Designing an antibody Fv against a SgcJ/EcaC family oxidoreductase

This site on a SgcJ/EcaC family oxidoreductase from Synechococcaceae poses a mixed chemical problem. A helical surface rich in glycine and alanine offers few side chains to grip, while nearby loops carry acidic groups that are costly to bury without polar partners.

Target sequence: MAVLLWLGWATPARAAQACTPINEKEVAQLFDQWNSALASGDADQVVALYSSDALLLPTLSSEPRTSPAGIRDYFNGFLAGEPQGHIDSRSIQLGCNEAMSAGTYSFRFADGHQVKARYTFVYVFSDGRWQIQHHHSSLMPSA

Starting Fv: VH: QVQLVQSGAEVKKPGASVKVSCKASGYNFIWFAIHWVRQAPGQGLEWMGYIDPFMGEAKYNEKFRGKATMTSDTSASTAYMELSSLRSDDTAVYYCARLSDRKTRSGYWGQGTTVTVSS VL: DIVMTQSPSTLSASVGDRVTITCKASQDVSNYLAWYQQKPGKAPKLLISDATKLASGVPSRFSGSGSGTEFTLTISSLQPDDFATYFCQQRFSDPQTFGQGTKLEIK

This is the structural model for those sequences.
């Protein structure tokens, strides 16, 4: 009973799951897309960048936002001040159909006030597009 | 309808403290910073800083660091500014303001609180 | 600190005149610039935000222009209610700063 019989019953693996190509520059552009959506002032444009199962952990709310409606509610408040975001530091890690961006960012509002925070975005490729699956934002600790 | 209503005028002696309140209504208080601006008699406007009630953090013009303490009480929709170790040159009108609103393109100012420091 | 310099300091004009007030920033403030009107004993009233955007309830005879370091407030046809002091404010850099004011007086 030869090695050839062994190969005869081995079925080919299912076609390998394709990893959509992405590099760090393209992941950085996902933040720019999100930041542009903030500039629109339309919470629907921001929510559209999140997956339907996304989790938002906002800095000063005791309530995780686990639905599009909850995320919309948060951004309805946040967008009212006309925020403009800026990355202060960023580390990106790539996976297959997944990427993580973490670091610090700041927001300048139309009244000139600024907020500095730590962030994590987890992006997934699903339904033909990159989407935010997880977003955590927390205050910078006092120095 | 957005309103900022400040506490009444105060007359104080040098060395005392004063706490000015600014009660907000007609909007969700936590989403907008409250700025404090002073105007000494016959003078222009001077930015003192702001309190961000969402973050619970204040930012100060360095000129007023140690003189002014800015706080907020979210449950009362009220911002406060305390001035310590009052001197005669602290005599001014003190305004609270919500400086912008995306939807209305409006700025909202309190009516002003006159603080007079005299010996 | 960013110094905001207004010109002129005082302006005499008649009803119906077109008036222009200039505000110069010592550094680039992008479009983070507001204009205010203040009458004696009253709080400032926002006229213009983001350098050019007319505030709600402000008459269309008011307009703002400029970006960066030079800004202009224009009143196209002066009305009796417009005699007041005008301030610009930069909101770009802390500490935020106001111009010294321009007093608009009836000629």
């Amino acid at each position: 009973m030869a090695v050839l019989l062994w190969l005869g019953w081995a079925t080919p693996a299912r076609a390998a799951q394709a990893c959509t190509p992405i590099n760090e520059k393209e992941v950085a552009q996902l933040f720019d897309q999100w930041n542009s959506a903030l500039a629109s002032g339309d919470a629907d444009q921001v929510v559209a960048l999140y997956s339907s199962d996304a989790l938002l952990l906002p800095t000063l709310s005791s309530e995780p936002r686990t639905s599009p409606a909850g995320i919309r509610d948060y951004f309805n408040g946040f967008l009212a001040g006309e925020p403009q975001g800026h990355i202060d530091s960023r580390s990106i890690q790539l996976g297959c159909n997944e990427a993580m961006s973490a670091g610090t960012y700041s927001f300048r509002f139309a009244d000139g006030h600024q907020v500095k925070a730590r962030y994590t975005f987890v992006y997934v490729f699903s339904d033909g597009r990159w989407q935010i699956q997880h977003h955590h934002s927390s205050l910078m600790p006092s120095a | 309808q957005v309103q900022l209503v400040q506490s009444g005028a105060e007359v104080k002696k040098p060395g005392a403290s004063v706490k000015v309140s600014c009660k907000a209504s007609g909007y969700n208080f936590i989403w907008f910073a409250i700025h404090w601006v002073r105007q000494a008699p016959g003078q222009g406007l001077e930015w003192m800083g702001y309190i961000d009630p969402f973050m619970g953090e204040a930012k100060y013009n360095e000129k007023f660091r140690g003189k002014a303490t800015m706080t907020s009480d979210t449950s009362a929709s009220t911002a406060y500014m305390e001035l310590s170790s009052l001197r005669s040159d602290d005599t001014a009108v003190y305004y609270c303001a919500r400086l912008s609103d995306r939807k209305t393109r409006s700025g909202y100012w309190g009516q002003g609180t006159t603080v007079t420091v005299s010996s | 600190d960013i110094v905001m310099t207004q010109s002129p300091s005082t302006l005499s004009a008649s009803v119906g005149d077109r008036v222009t007030i200039t505000c110069k920033a010592s550094q680039d403030v992008s479009n983070y610039l507001a204009w205010y009107q203040q009458k004696p004993g009253k709080a400032p009233k926002l006229l213009i935000s983001d350098a050019t955007k007319l505030a709600s309830g402000v008459p269309s005879r008011f307009s703002g222009s400029g970006s960066g370091t030079e800004f202009t407030l224009t009143i196209s046809s002066l009305q009796p209610d417009d005699f007041a002091t005008y301030f610009c404010q930069q909101r770009f850099s802390d500490p935020q700063t106001f111009g010294q004011g321009t007093k608009l007086e009836i000629k």

The structures here are computed, and every effect on binding is a computational prediction rather than an experimental measurement. Numbering is sequential along each chain. Binder residues are marked VH or VL, and unmarked residues belong to the target. Each step mutates the parent sequence, meaning the best design so far, and only improvements are carried forward.

1. VH Y50F, in CDR-H2, ranks worse than the parent sequence. Tyrosine lies against His113 and hydrogen-bonds to the backbone of Gln114. Phenylalanine keeps the ring contact but lacks the hydroxyl, so the lost bond to the target strand is the likely cost.

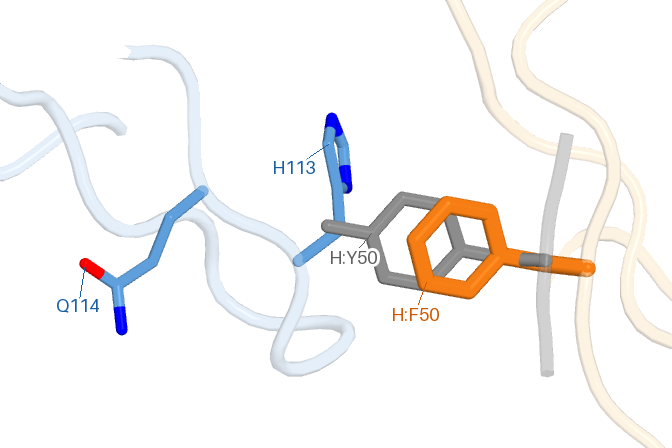
VH Y50F beside His113 and Gln114, with the old side chain gray, the new one orange and target residues blue. The close-ups each come from a single predicted structure, whose polar contacts are dashed; the text goes by what most predictions agree on, which may be fewer bonds.

2. With VH Y50T, predicted binding is greatly reduced. The variant cannot be placed reliably on the target, so its contacts are unknown. Threonine has a hydroxyl, but it is probably too short to reach the Gln114 backbone and has no ring to lay against His113.

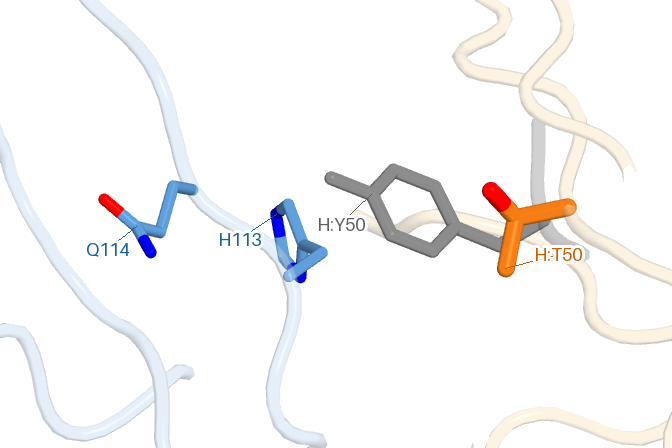
VH Y50T with target residues His113 and Gln114.

3. VL R91H, in CDR-L3, comes out behind in the prediction. Arginine rests against Asp111, whereas the histidine variant has no dependable modelled position. A shorter, mostly neutral side chain plausibly suits this acidic loop less well than a long, positive one.

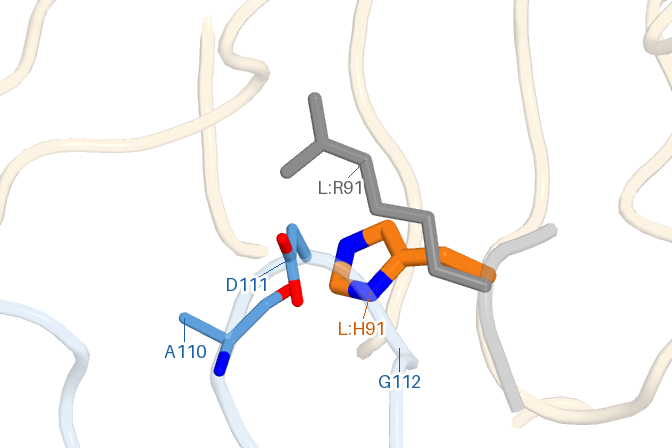
VL R91H near Ala110, Asp111 and Gly112.

4. VH A33Y, in CDR-H1, ranks far worse. The alanine methyl group sits directly against His113, and with tyrosine the arrangement of the complex becomes uncertain. There may simply be no room for a ring.

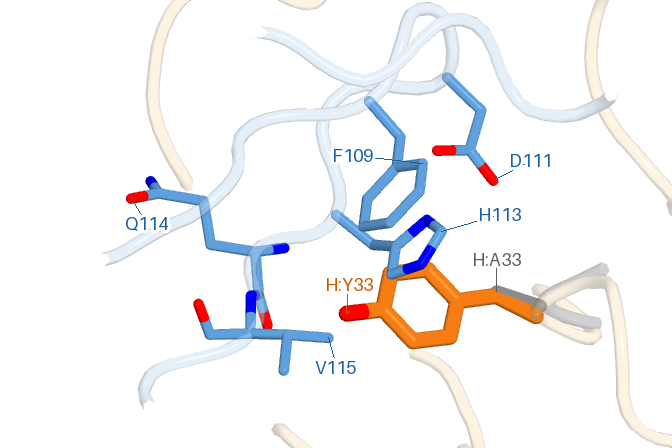
VH A33Y laid onto the parent's pose, with Phe109, Asp111 and His113 to Val115.

5. VL F92Y, in CDR-L3, leaves predicted binding essentially unchanged. Both residues hydrogen-bond to Arg108 through their own backbone, which may explain why an extra side-chain hydroxyl matters little. The parent sequence keeps phenylalanine.

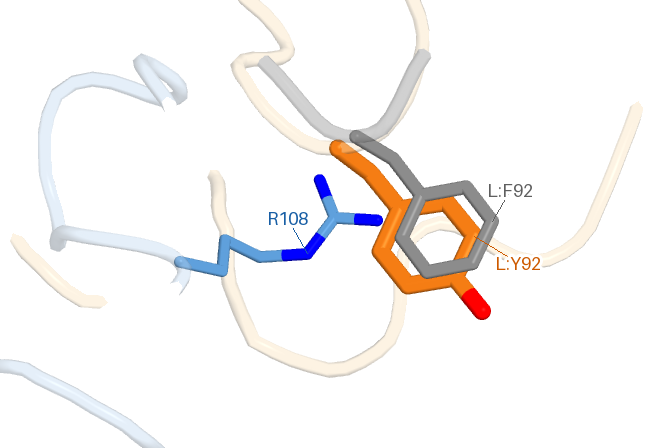
VL F92Y beside Arg108.

6. VH A33R falls far behind the parent sequence in the prediction. No trustworthy pose emerges to compare with alanine's contact with His113. Although Asp111 is nearby, any attraction to its charge seems outweighed by arginine's bulk.

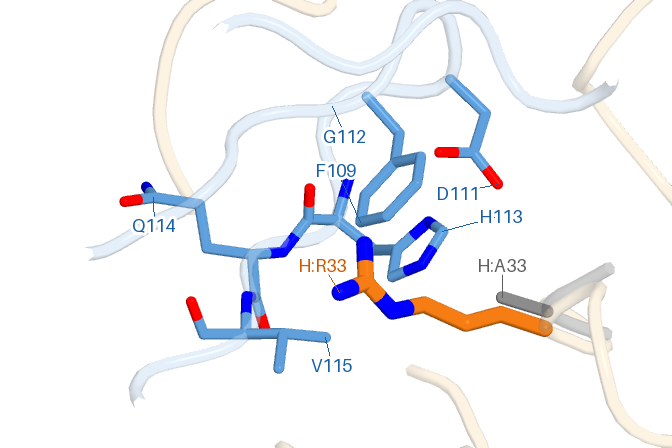
VH A33R overlaid on the parent's pose, with Phe109 and Asp111 to Val115.

7. VH R105K, in CDR-H3, ranks about the same and is not kept. Neither side chain holds a persistent target contact in this background. Both are flexible and positive, so the target probably experiences little difference.

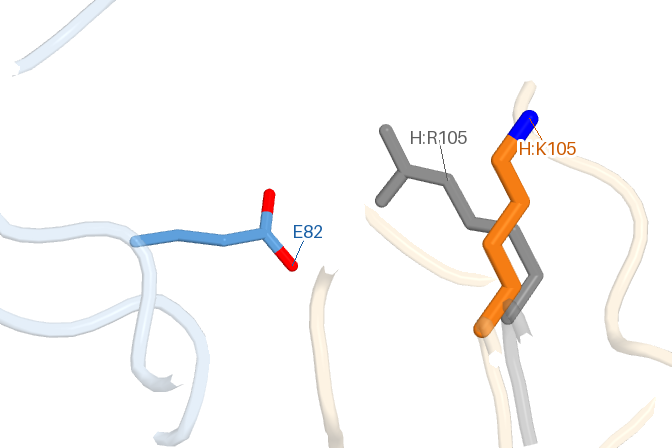
VH R105K with Glu82.

8. VH M55A, in CDR-H2, improves predicted binding and enters the parent sequence. Methionine touches Val115 and Leu139, while alanine retains only Leu139. The contacts alone do not explain the gain. One possibility is that the long, flexible methionine costs more to fit against these strand residues than its hydrophobic contact repays.

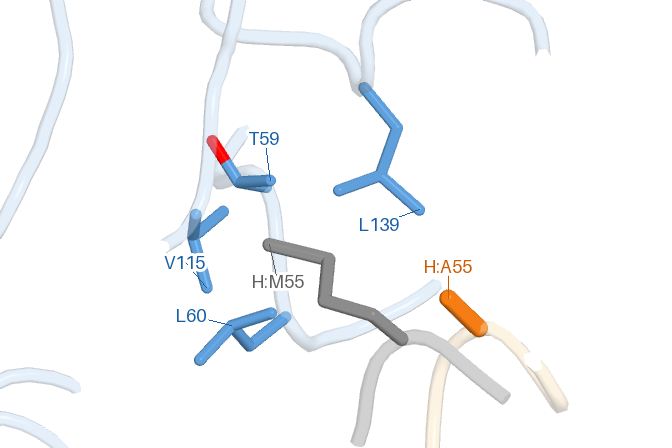
VH M55A among Thr59, Leu60, Val115 and Leu139.

9. Predicted binding drops sharply with VH A33L. Leucine is nonpolar like the alanine that meets His113, yet this variant also lacks a reliable placement. Aromatic, charged and aliphatic replacements all fare badly, which points to size as the constraint.

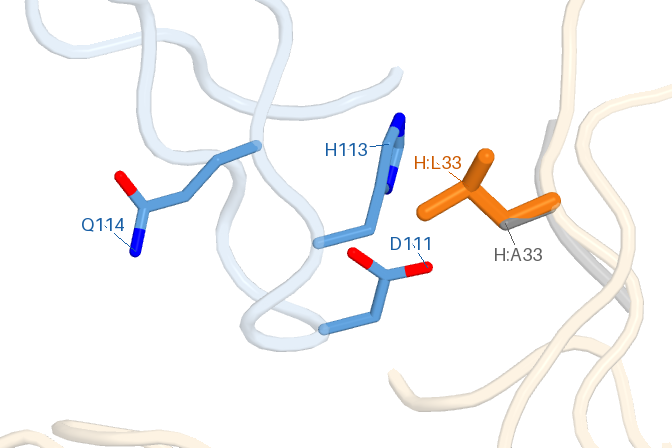
VH A33L superimposed on the parent's pose, with Asp111, His113 and Gln114.

10. VH S100H, in CDR-H3, comes out ahead in the prediction and is carried forward. Serine only grazes Ala110 and Asp111. Histidine settles against Gly81, Glu82 and Ala110 and hydrogen-bonds to Glu82. Its ring appears to fill space between the helix end and the neighbouring loop while giving the acidic residue a polar partner.

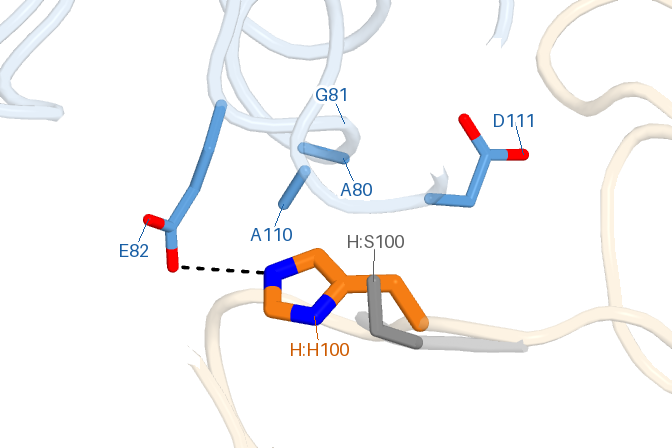
VH S100H with Ala80, Gly81, Glu82, Ala110 and Asp111.

11. VH D101W, next along the loop, ranks far worse. Aspartate and tryptophan alike merely brush Ala80, so direct contacts do not account for the loss. Aspartate may support the shape of CDR-H3, or the large indole may disturb it.

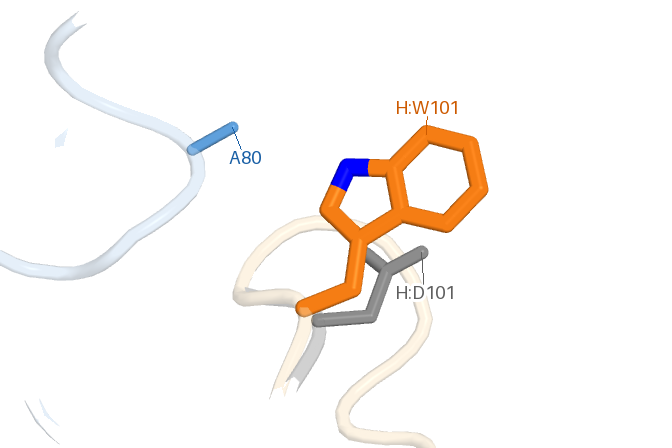
VH D101W beside Ala80.

12. VH R102F, also in CDR-H3, reduces predicted binding. Phenylalanine preserves the contacts with Gly41, Ala80 and Glu82 and the backbone-to-backbone bond with Ala80, but loses arginine's hydrogen bonds to the backbone of Leu38 and Leu79. Elsewhere, VL Lys53 gains a salt bridge to Glu82, and VH His100 stops packing against that residue. The ring seems to cover the surface without replacing arginine as a hydrogen-bond donor.

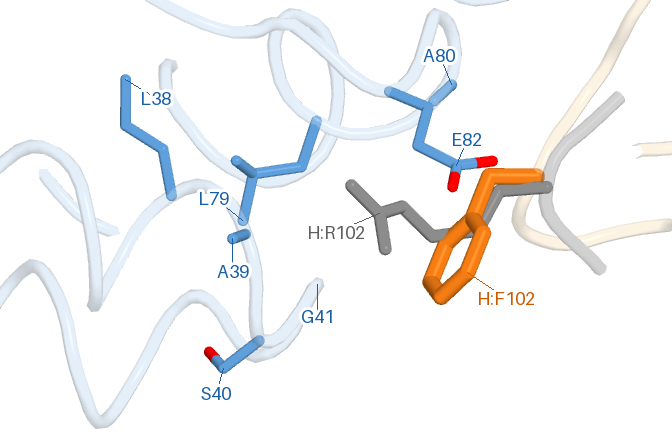
VH R102F with Leu38 to Gly41, Leu79, Ala80 and Glu82.

13. VH F32V, in CDR-H1, comes out behind in the prediction. Phenylalanine leans on Ala80, whereas valine makes no lasting target contact, probably because it is too short to reach the helix. The backbone bond between VH Arg102 and Ala80 also disappears.

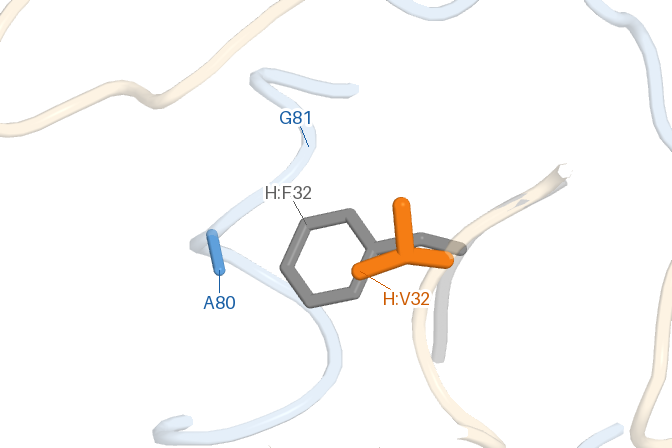
VH F32V near Ala80 and Gly81.

14. VL R91Y ranks worse. Arginine's packing against Asp111 gives way to glancing contacts with Arg108, Ala110, Asp111 and Gly112. CDR-H3 is affected too: VH Leu99 loses Asp111, and VH His100 loses its packing and hydrogen bond with Glu82. VH Arg102 gains contact with Ala110 and a salt bridge to Glu82, but VH Asp101 now brings a like charge near that glutamate. Together with step 3, this suggests that a ring substitutes poorly for arginine's reach and charge.

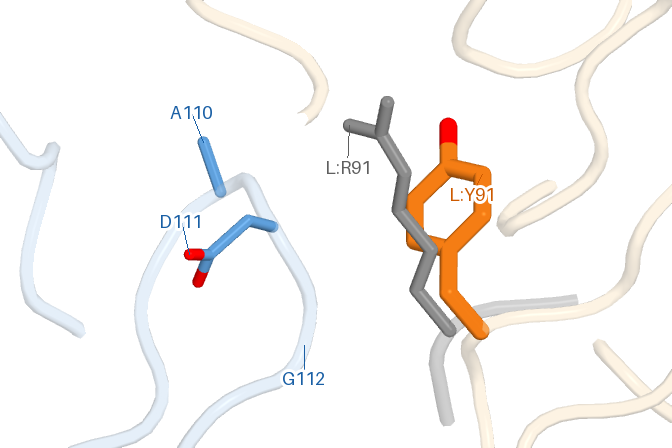
VL R91Y beside Ala110, Asp111 and Gly112.

15. With VH F32H, predicted binding is improved, and the mutation joins the parent sequence. Histidine keeps the Ala80 contact that valine gives up, consistent with a need for a ring here. VH Leu99 loses its Asp111 contact, and the backbone bond from VH Arg102 to Ala80 goes again, so that bond alone is unlikely to explain step 13. The contacts do not reveal why histidine outranks phenylalanine.

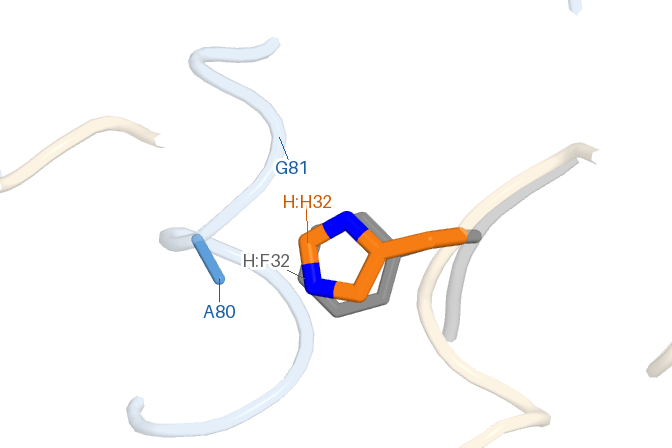
VH F32H with Ala80 and Gly81.

16. VH F54Y, in CDR-H2, comes out about level in the prediction, and phenylalanine stays. It lies along Thr59, Leu60 and Ser61, while tyrosine touches Leu60 and hydrogen-bonds to the Ser61 backbone. The new bond may roughly offset the lost packing.

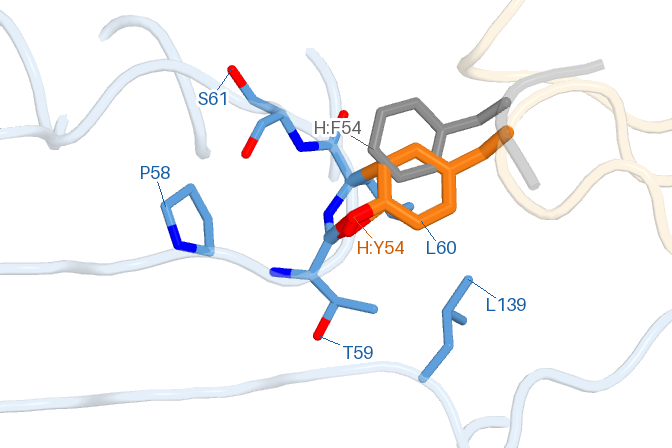
VH F54Y alongside Pro58 to Ser61 and Leu139.

17. VH R102P ranks worse than the parent sequence. In this background arginine contacts Gly41 and Glu82, while proline contacts Ala80 and Glu82. Proline gives up the reach to Gly41 and may constrain the loop. Like phenylalanine, it also removes a positive charge near Glu82, a possible shared reason for both losses.

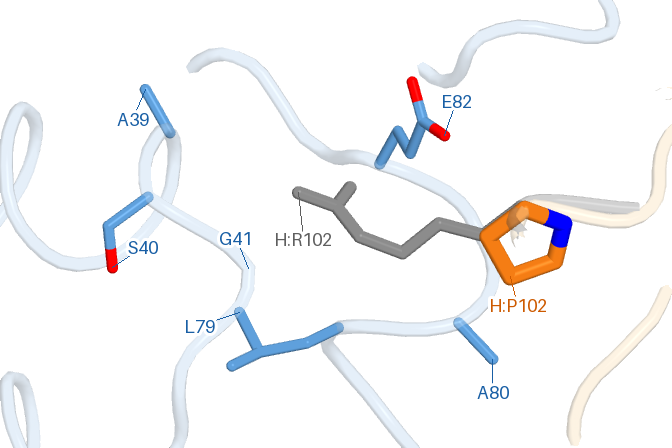
VH R102P with Ala39 to Gly41, Leu79, Ala80 and Glu82.

The best design of the series carries VH F32H+M55A+S100H, with VL unaltered. It ranks far better than the start, and its interface is predicted with moderate confidence.

Final Fv: VH: QVQLVQSGAEVKKPGASVKVSCKASGYNFIWHAIHWVRQAPGQGLEWMGYIDPFAGEAKYNEKFRGKATMTSDTSASTAYMELSSLRSDDTAVYYCARLHDRKTRSGYWGQGTTVTVSS VL: DIVMTQSPSTLSASVGDRVTITCKASQDVSNYLAWYQQKPGKAPKLLISDATKLASGVPSRFSGSGSGTEFTLTISSLQPDDFATYFCQQRFSDPQTFGQGTKLEIK

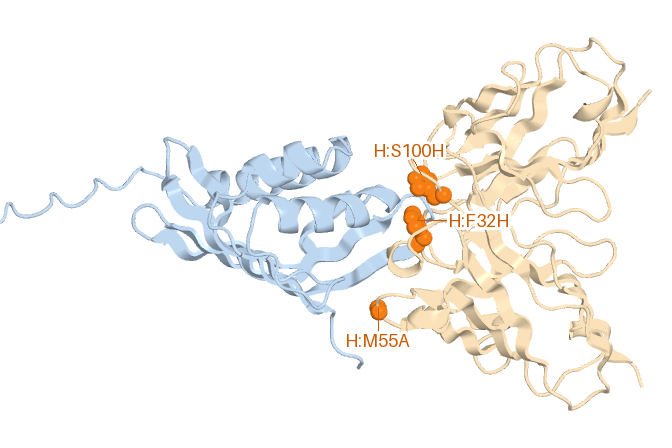
The whole final complex, with the target pale blue, the binder pale orange and side chains that differ from the start as orange spheres.

Along the target's strands, the predictions favor a close fit. VH Tyr50 supplies a ring for His113 and a hydroxyl for the Gln114 backbone, VH position 33 should stay as small as alanine, and alanine is preferred to methionine at VH position 55. Against the helix they favor a ring at VH position 32, histidine being the best tried. Either phenylalanine or tyrosine serves at VH position 54 beside Leu60.

Around the acidic loops, the predictions favor hydrogen-bond donors and positive side chains: VH His100 and VH Arg102 at Glu82, and VL Arg91 at Asp111. VH Arg105 also forms a salt bridge to Glu82 in the final model. Other modelled contacts are untested by mutation, including VH Trp31 against Leu60, Tyr74, Gly77 and Phe78, VH His35 and VL Gln96 at Asp111, and VL Tyr32 at Gln84 and Arg108.

The predictions argue most strongly against bulk at VH position 33, threonine at VH position 50 and tryptophan at VH position 101. They also disfavor removing the VH Tyr50 hydroxyl, shortening VH position 32 to valine, and trading VH Arg102 or VL Arg91 for an uncharged ring.